A binder for this cupin domain-containing protein has to meet aromatic rings, prolines, charged side chains and exposed backbone on a single surface of strands and loops. The chemical problem is to bury nonpolar groups without stranding polar ones, here using a 70-residue minibinder with two helices. All structures and changes in binding below come from computation, not experiment.

Target: MDSDTGLRFVPPGEAEVEWVRDSKHEWLVRNGLTGPGELAMVRVTMEPGQFHAFHCHPRMEEILYYVSGRGIQWVGKEKSEMGAGDTAHIPMGEVHATYNPFDEPLVFLAILTPAVFDGNETRDLAEEEPWASMGGV

Starting binder: NKKLREELLDLLWAMFMAYVKEREKDVGEKTKGIEDEEEKRALANKLRREYMKEPWKEYQEEEAKIIAAN

Predicted starting complex, target first:
């Protein structure tokens, strides 16, 4: 008997599209699209000049895996330039931000666990110190 | 002198970020009258691409000079 709780295979056309901070988010794994589970995965496209300002996920751990392009990635107060094949690990509750100051689109996968999307999954910190002084909008 | 280099690089970043923040205010002003969300996003992203091209190049060139000077 096939699972009747969601897709097992998600071709690009089946992604659930959401726009967050003017960036395209293509949900590839999430409860309601795929079967119930602890994981979520989203493909994010950040156009040149886009800055995902400092925020955290209080109840989720996150991996960012860079697929193409380049970006500036913060985890806490540490930053690194990252490109295709690079990975950032973001511990649960850790403040992070991503910036694409380069001249081509940045594409990365964000993998989050446990998949908790109840409207309180993100805390924006761009206007609180020290994050306000470090940049972002 | 590694401490001086780090301080100069931090200052360079802070100056660049101040520019980015001012340009984001300008993006908001230039797009605030657009009701269609797709059109608003498209213009915002176009402006961001245009605003960053030369300043990012200039930031990278100055960063390299600071690193080379030790």
């Amino acid at each position: 008997m096939d699972s009747d709780t969601g897709l097992r295979f998600v071709p690009p056309g089946e992604a659930e599209v959401e726009w967050v901070r003017d960036s395209k988010h293509e949900w590839l794994v999430r409860n309601g699209l795929t079967g119930p589970g602890e994981l979520a995965m989203v493909r994010v496209t950040m156009e040149p000049g886009q800055f995902h300002a400092f925020h955290c996920h209080p109840r989720m751990e996150e991996i960012l895996y860079y697929v193409s392009g380049r970006g500036i990635q913060w985890v806490g107060k540490e930053k690194s330039e990252m490109g295709a094949g690079d990975t950032a690990h973001i511990p649960m509750g850790e403040v992070h931000a991503t910036y694409n100051p380069f001249d081509e689109p940045l594409v990365f996968l964000a993998i989050l666990t446990p998949a908790v999307f109840d409207g309180n999954e993100t805390r924006d910190l761009a206007e609180e110190e020290p994050w306000a002084s470090m940049g972002g909008v | 002198n590694k401490k001086l280099r780090e301080e100069l690089l931090d200052l360079l970043w802070a100056m660049f970020m101040a520019y980015v923040k001012e340009r984001e205010k300008d993006v908001g002003e230039k797009t605030k009258g657009i009701e269609d969300e797709e059109e608003k996003r498209a213009l915002a992203n176009k402006l961001r691409r245009e605003y960053m091209k030369e300043p990012w190049k200039e930031y990278q060139e100055e960063e390299a000079k600071i690193i080379a000077a030790n």

Trial 1 makes two swaps in the binder's first helix, K21I and E24L. K21 hydrogen-bonds to the backbone of target A132, and E24 lies against target V137. Predicted affinity decreases, so the starting design remains the running best. Both new side chains reach target F51, but the A132 bond disappears, as does one from binder W13 to the backbone of target M134. The added nonpolar contact probably fails to repay those losses.

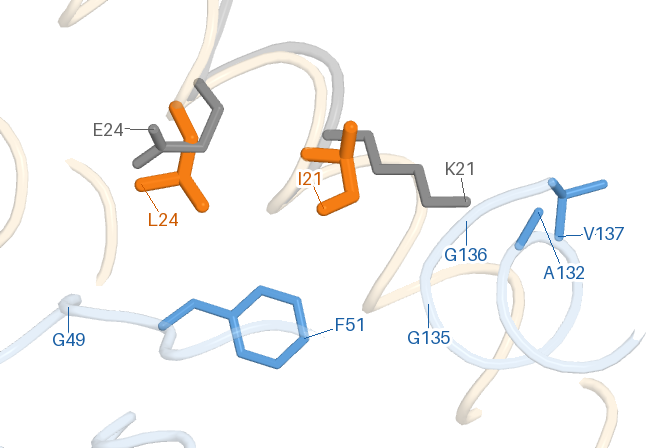
K21I and E24L near target F51, A132, G135 and V137, with old side chains gray, new ones orange and target residues blue. Only one of the repeated predictions is pictured each time, with dashes for its possible hydrogen bonds; the discussion ignores those that don't recur across predictions.

Trial 2 moves to the second helix with N45Q and R48M. N45 hydrogen-bonds to target D22 and Q50, while R48 forms a salt bridge with D22 and rests on target G49 and Q50. Predicted affinity is essentially unchanged, and neither swap is kept. The binder shifts and gives up those polar bonds, but its W13 gains target Y99 and its M52 gains target P48 and G49, which may compensate.

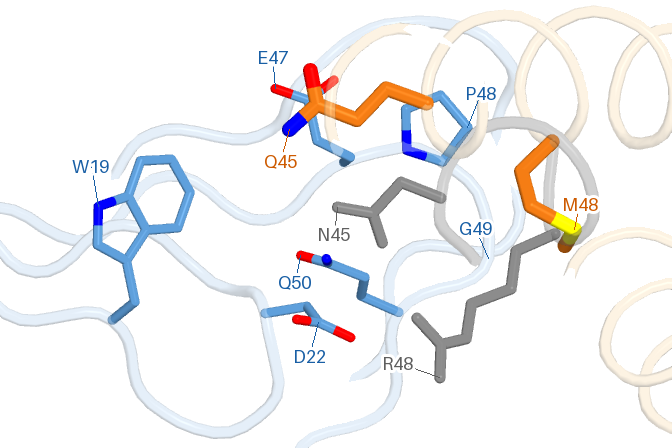
N45Q and R48M beside target D22, E47, P48, G49 and Q50.

Trial 3 combines W13N and W56F. W13 packs against target W74 and bonds to the M134 backbone; W56 covers target I72, P101 and F102. The result is a far poorer predicted binder. N13 only grazes the target, and F56 no longer reaches I72. Shrinking both tryptophans likely sacrifices buried surface, though their shares cannot be separated.

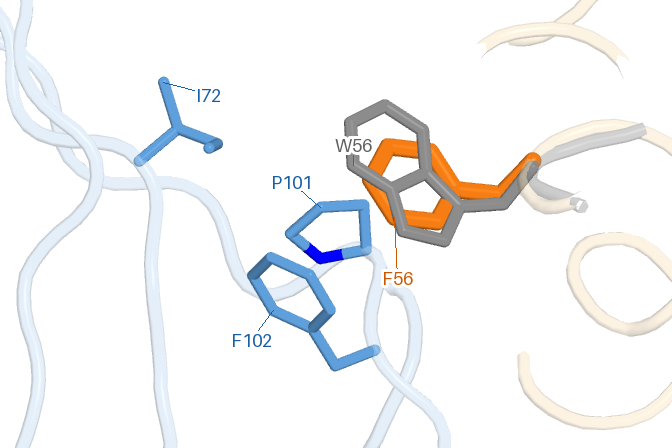
W56F with target I72, P101 and F102.

Trial 4 brings F16L, R41L, R48H and Y59Q. On the target, the binder's F16 contacts Y99, R41 contacts W19 and D22, R48 pairs with D22, and Y59 brushes K79. Predicted affinity decreases sharply, with no reliable bound structure. Losing an aromatic contact and a salt bridge together is a plausible cause.

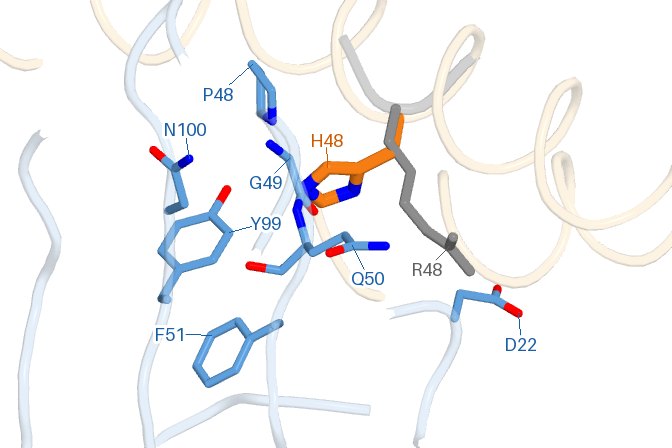
R48H, laid onto the earlier design's pose, near target D22, G49 and Q50.

Trial 5 is a single swap, Q60R, at a glutamine that only skims target F102. This is a better predicted binder and becomes the running best. R60 forms a salt bridge with target E81, and binder R49 gains one with target E47. Arginine's length and positive charge appear to suit this acidic neighborhood.

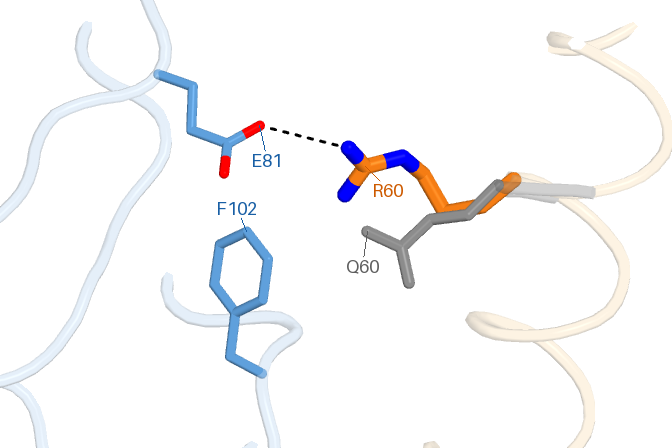
Q60R with target E81 and F102.

Trial 6 pairs N45Q with P55F. N45 bonds to target D22 and Q50, and P55 has no stable contact. Predicted affinity increases, and both swaps are carried forward. Q45 bonds to Q50 and the backbone of target P48, while F55 just reaches target P101. The binder shifts, settling its L9 onto target I72, K79 and S80. Removing a proline may steady the helix, but neither swap is tested alone.

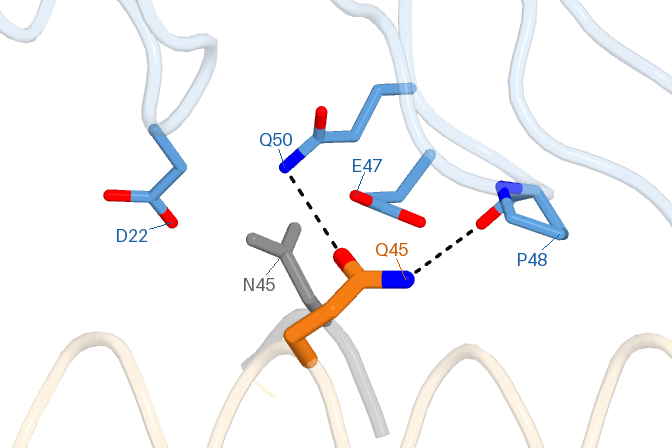
N45Q among target D22, E47, P48 and Q50.

Trial 7 applies Y19F and K32E to binder residues with no lasting hold on the target. Predicted affinity stays about level, and the running best stands. The new residues make no steady contact either, which probably explains the indifference.

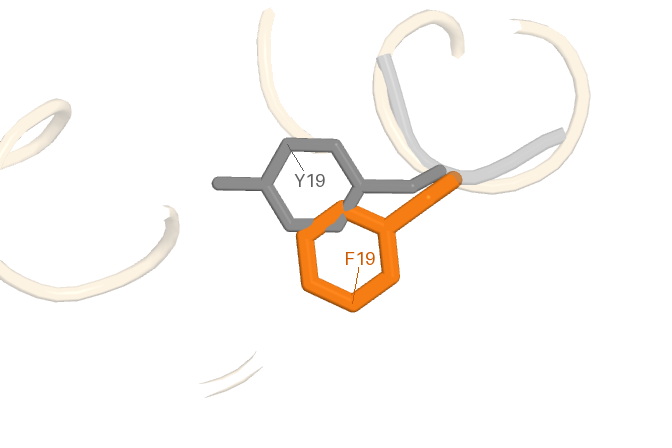
Y19F, with no target residue close enough to be drawn.

Trial 8 introduces L12F, K21Q, Q45N and R48L. L12 sits against target I72, P101 and F102, and K21 now grazes target G135 and V137. Q45 bonds to target P48 and Q50, and R48 pairs with target D22. The variant is a much poorer predicted binder and cannot be placed with confidence. Crowding at position 12 or the lost charge at 48 could contribute.

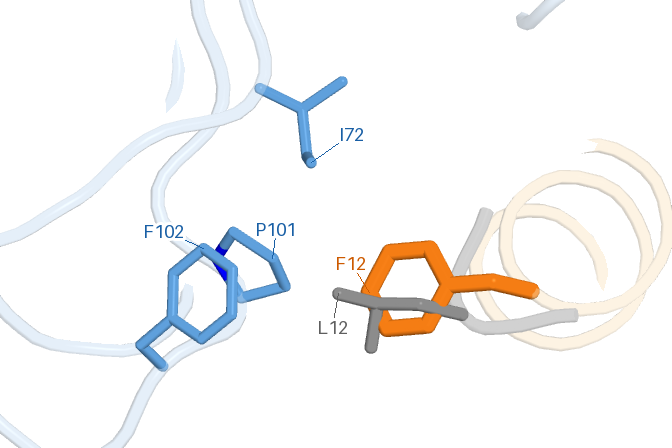
L12F with target I72, P101 and F102.

In trial 9 the swaps are L9E and D10G. L9 lies on target I72, K79 and S80, and D10 forms a salt bridge with K79. Predicted affinity decreases. Neither replacement holds the target, and binder L12 loses target I72 and P101. Glutamate is presumably a poor substitute for nonpolar packing, while glycine removes a charge and may loosen the helix.

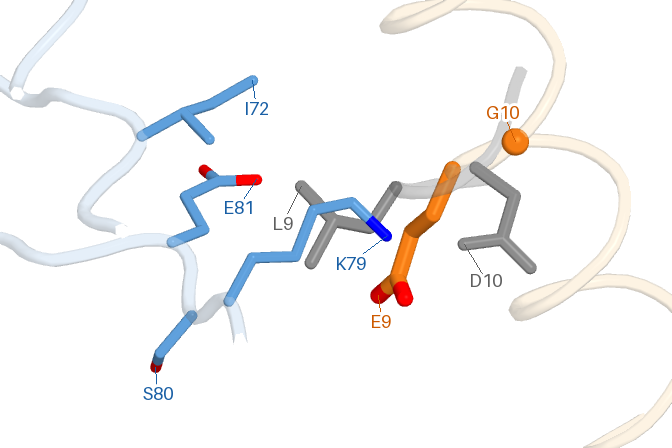
L9E and D10G near target I72, K79, S80 and E81.

Trial 10 changes that same leucine alone, with L9M. Predicted affinity is about the same, so leucine stays. Methionine keeps target K79 and S80 and trades I72 for E81, suggesting that a flexible nonpolar chain can serve equally well.

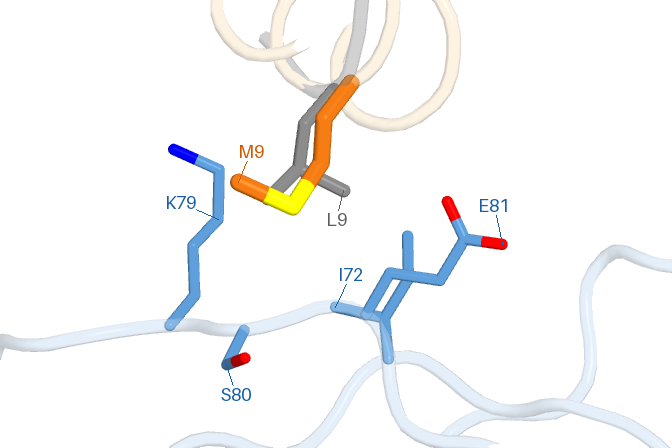
L9M alongside target I72, K79, S80 and E81.

Trial 11 joins L9F to A44W, replacing that leucine and an alanine that brushes target D22. This gives a poorer predicted binder. F9 keeps the leucine's partners and adds target E81, while W44 still hardly meets D22. However, binder L12 loses target I72, and binder W13 loses its M134 bond. The extra bulk may unseat neighboring contacts.

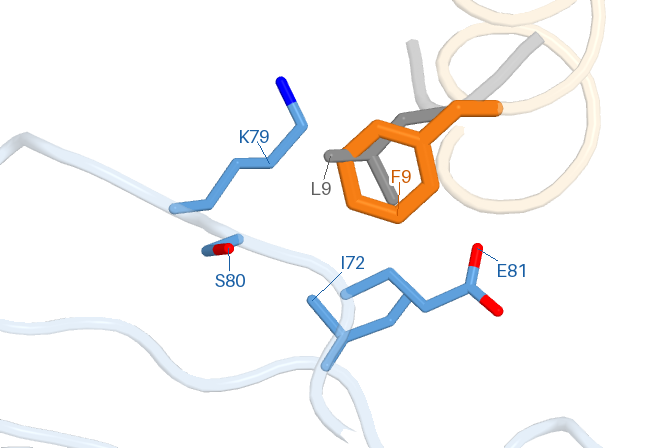
L9F against target I72, K79, S80 and E81.

Trial 12 makes R41I, R49K, E61V and A69K. R41 rests on target W19 and D22; the other three have no steady contact in the running best. Predicted affinity increases, and all four swaps enter the new running best. I41 retains both partners, K49 packs on target E47 and P48 and forms a salt bridge with E47, and binder Q45 moves its hydrogen bonding to the D22 backbone. V61 and K69 stay clear of the target. Positions 41 and 49 are the likeliest contributors, though neither is isolated.

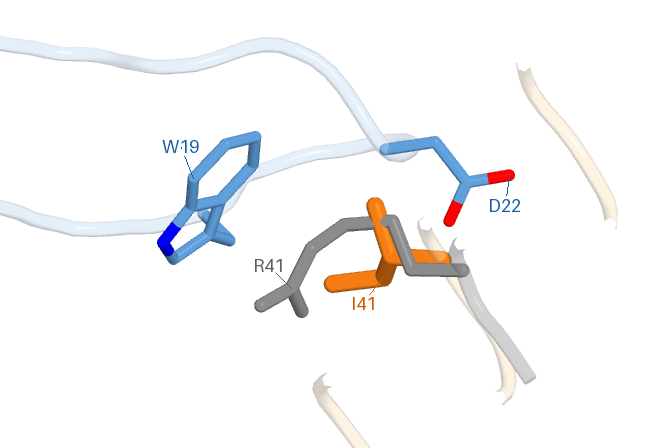
R41I with target W19 and D22.

Trial 13 tests I41Y alone, at the isoleucine touching target W19 and D22. Predicted affinity decreases steeply. Tyrosine keeps D22 but loses W19, and the binder's Q45 bond and K49 salt bridge also vanish. A broad, rigid ring apparently cannot fit where flexible arginine and compact isoleucine both do.

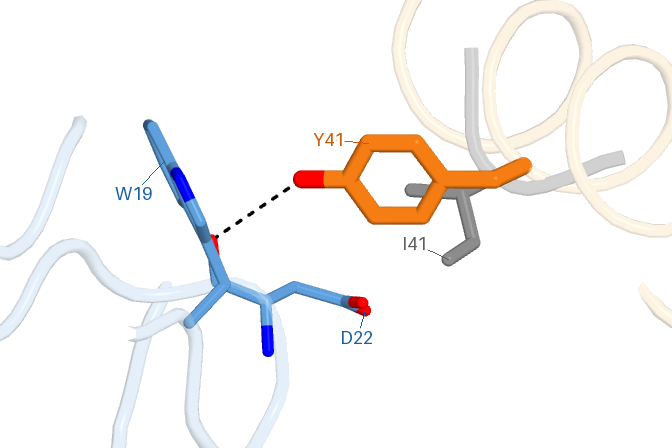
I41Y near target W19 and D22, with the old binder laid onto the new pose.

Trial 14 combines L9I, L12F, E24D and K49A. The leucines flank target I72, E24 touches target F51, and K49 pairs with target E47. The outcome is a far poorer predicted binder, without a dependable pose. Reshaping both leucines while removing a salt bridge may be too disruptive.

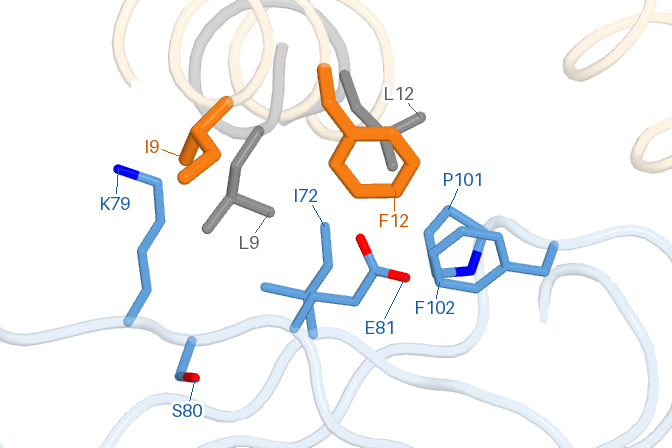
L9I and L12F, laid onto the earlier design's pose, near target I72, K79, P101 and F102.

Trial 15 consists of L12F, F16N, A44F and R48P. L12 and F16 share target P101, with F16 also on target Y99; A44 brushes target D22, and R48 pairs with it. Predicted affinity decreases greatly, and no trustworthy complex emerges. Proline could distort the helix, and asparagine offers little nonpolar surface. Every variant carrying L12F fares badly, but always alongside other swaps.

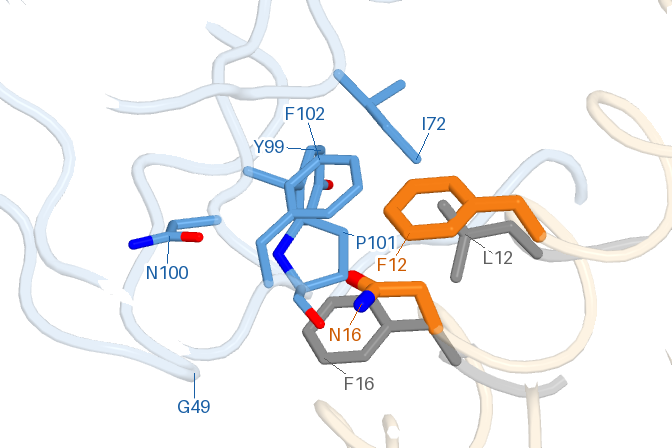
L12F and F16N, laid onto the earlier design's pose, near target I72, Y99, P101 and F102.

Trial 16 uses L9I, L12E, I41L and F55Y. Both leucines contact target I72, I41 contacts target W19 and D22, and F55 skims target P101. This is a much poorer predicted binder whose placement is uncertain. A charge at position 12, facing nonpolar residues, is the most obvious suspect.

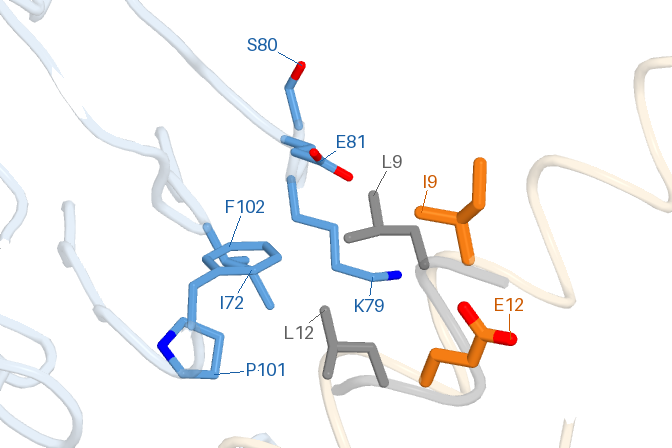
L9I and L12E, laid onto the earlier design's pose, beside target I72, K79, P101 and F102.

Trial 17 makes V20I, K21Y, Q45A and M52R. V20 grazes target F51 and V137, K21 and Q45 bond to the backbones of target G135 and D22 respectively, and M52 covers target P48, G49 and P101. Predicted affinity decreases markedly. I20 packs more closely, but Y21 and A45 disengage, R52 keeps only P48, and binder I41 loses both partners. Losses on both helices likely outweigh the local gain.

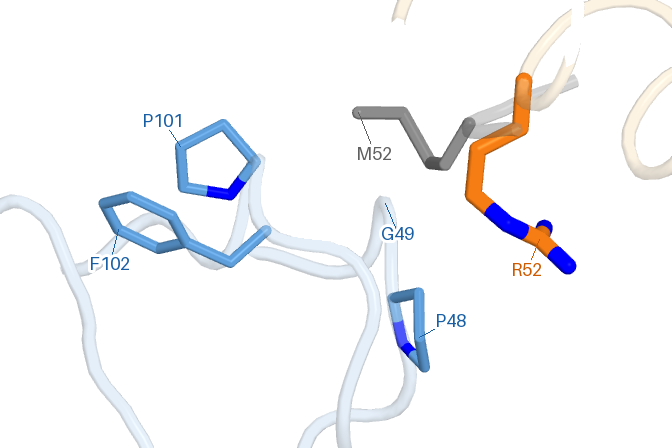
M52R with target P48, G49, P101 and F102.

The best design overall is that of trial 12, carrying R41I, N45Q, R49K, P55F, Q60R, E61V and A69K. It is a far better predicted binder than the start, with a confidently modelled interface.

Final binder: NKKLREELLDLLWAMFMAYVKEREKDVGEKTKGIEDEEEKIALAQKLRKEYMKEFWKEYRVEEAKIIAKN

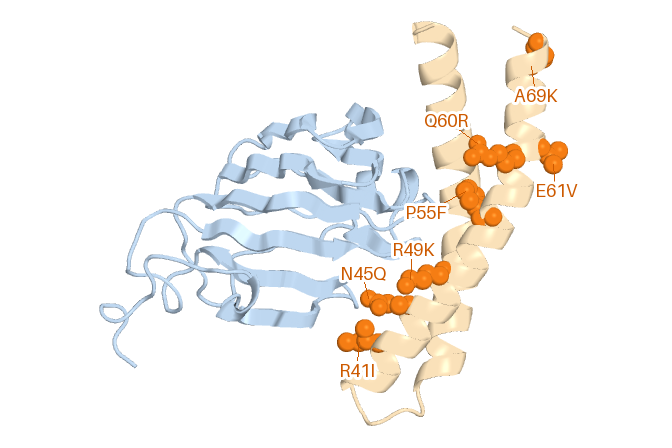
The whole final complex, with the target pale blue, the binder pale orange and side chains that differ from the start as orange spheres.

The predictions favor a nonpolar center: binder L12, W13, F16, M17, M52 and W56 spread across target I72, W74, Y99, P101 and F102, with the tryptophans also bonding to backbone. Leucine or methionine suits binder position 9, and isoleucine suits position 41, against target W19.

Around that center, they favor matched charges, with binder D10 facing target K79, R48 facing D22 and K49 facing E47, plus backbone hydrogen bonds from binder K21 and Q45. Arginine is favored at position 60, although its bridge to target E81 is not among the final contacts. The clearest swap to avoid is tyrosine at 41. On the weaker evidence of combined swaps, the predictions also disfavor shrinking the central aromatics, putting a ring or charge at 12, and stripping away several polar contacts at once.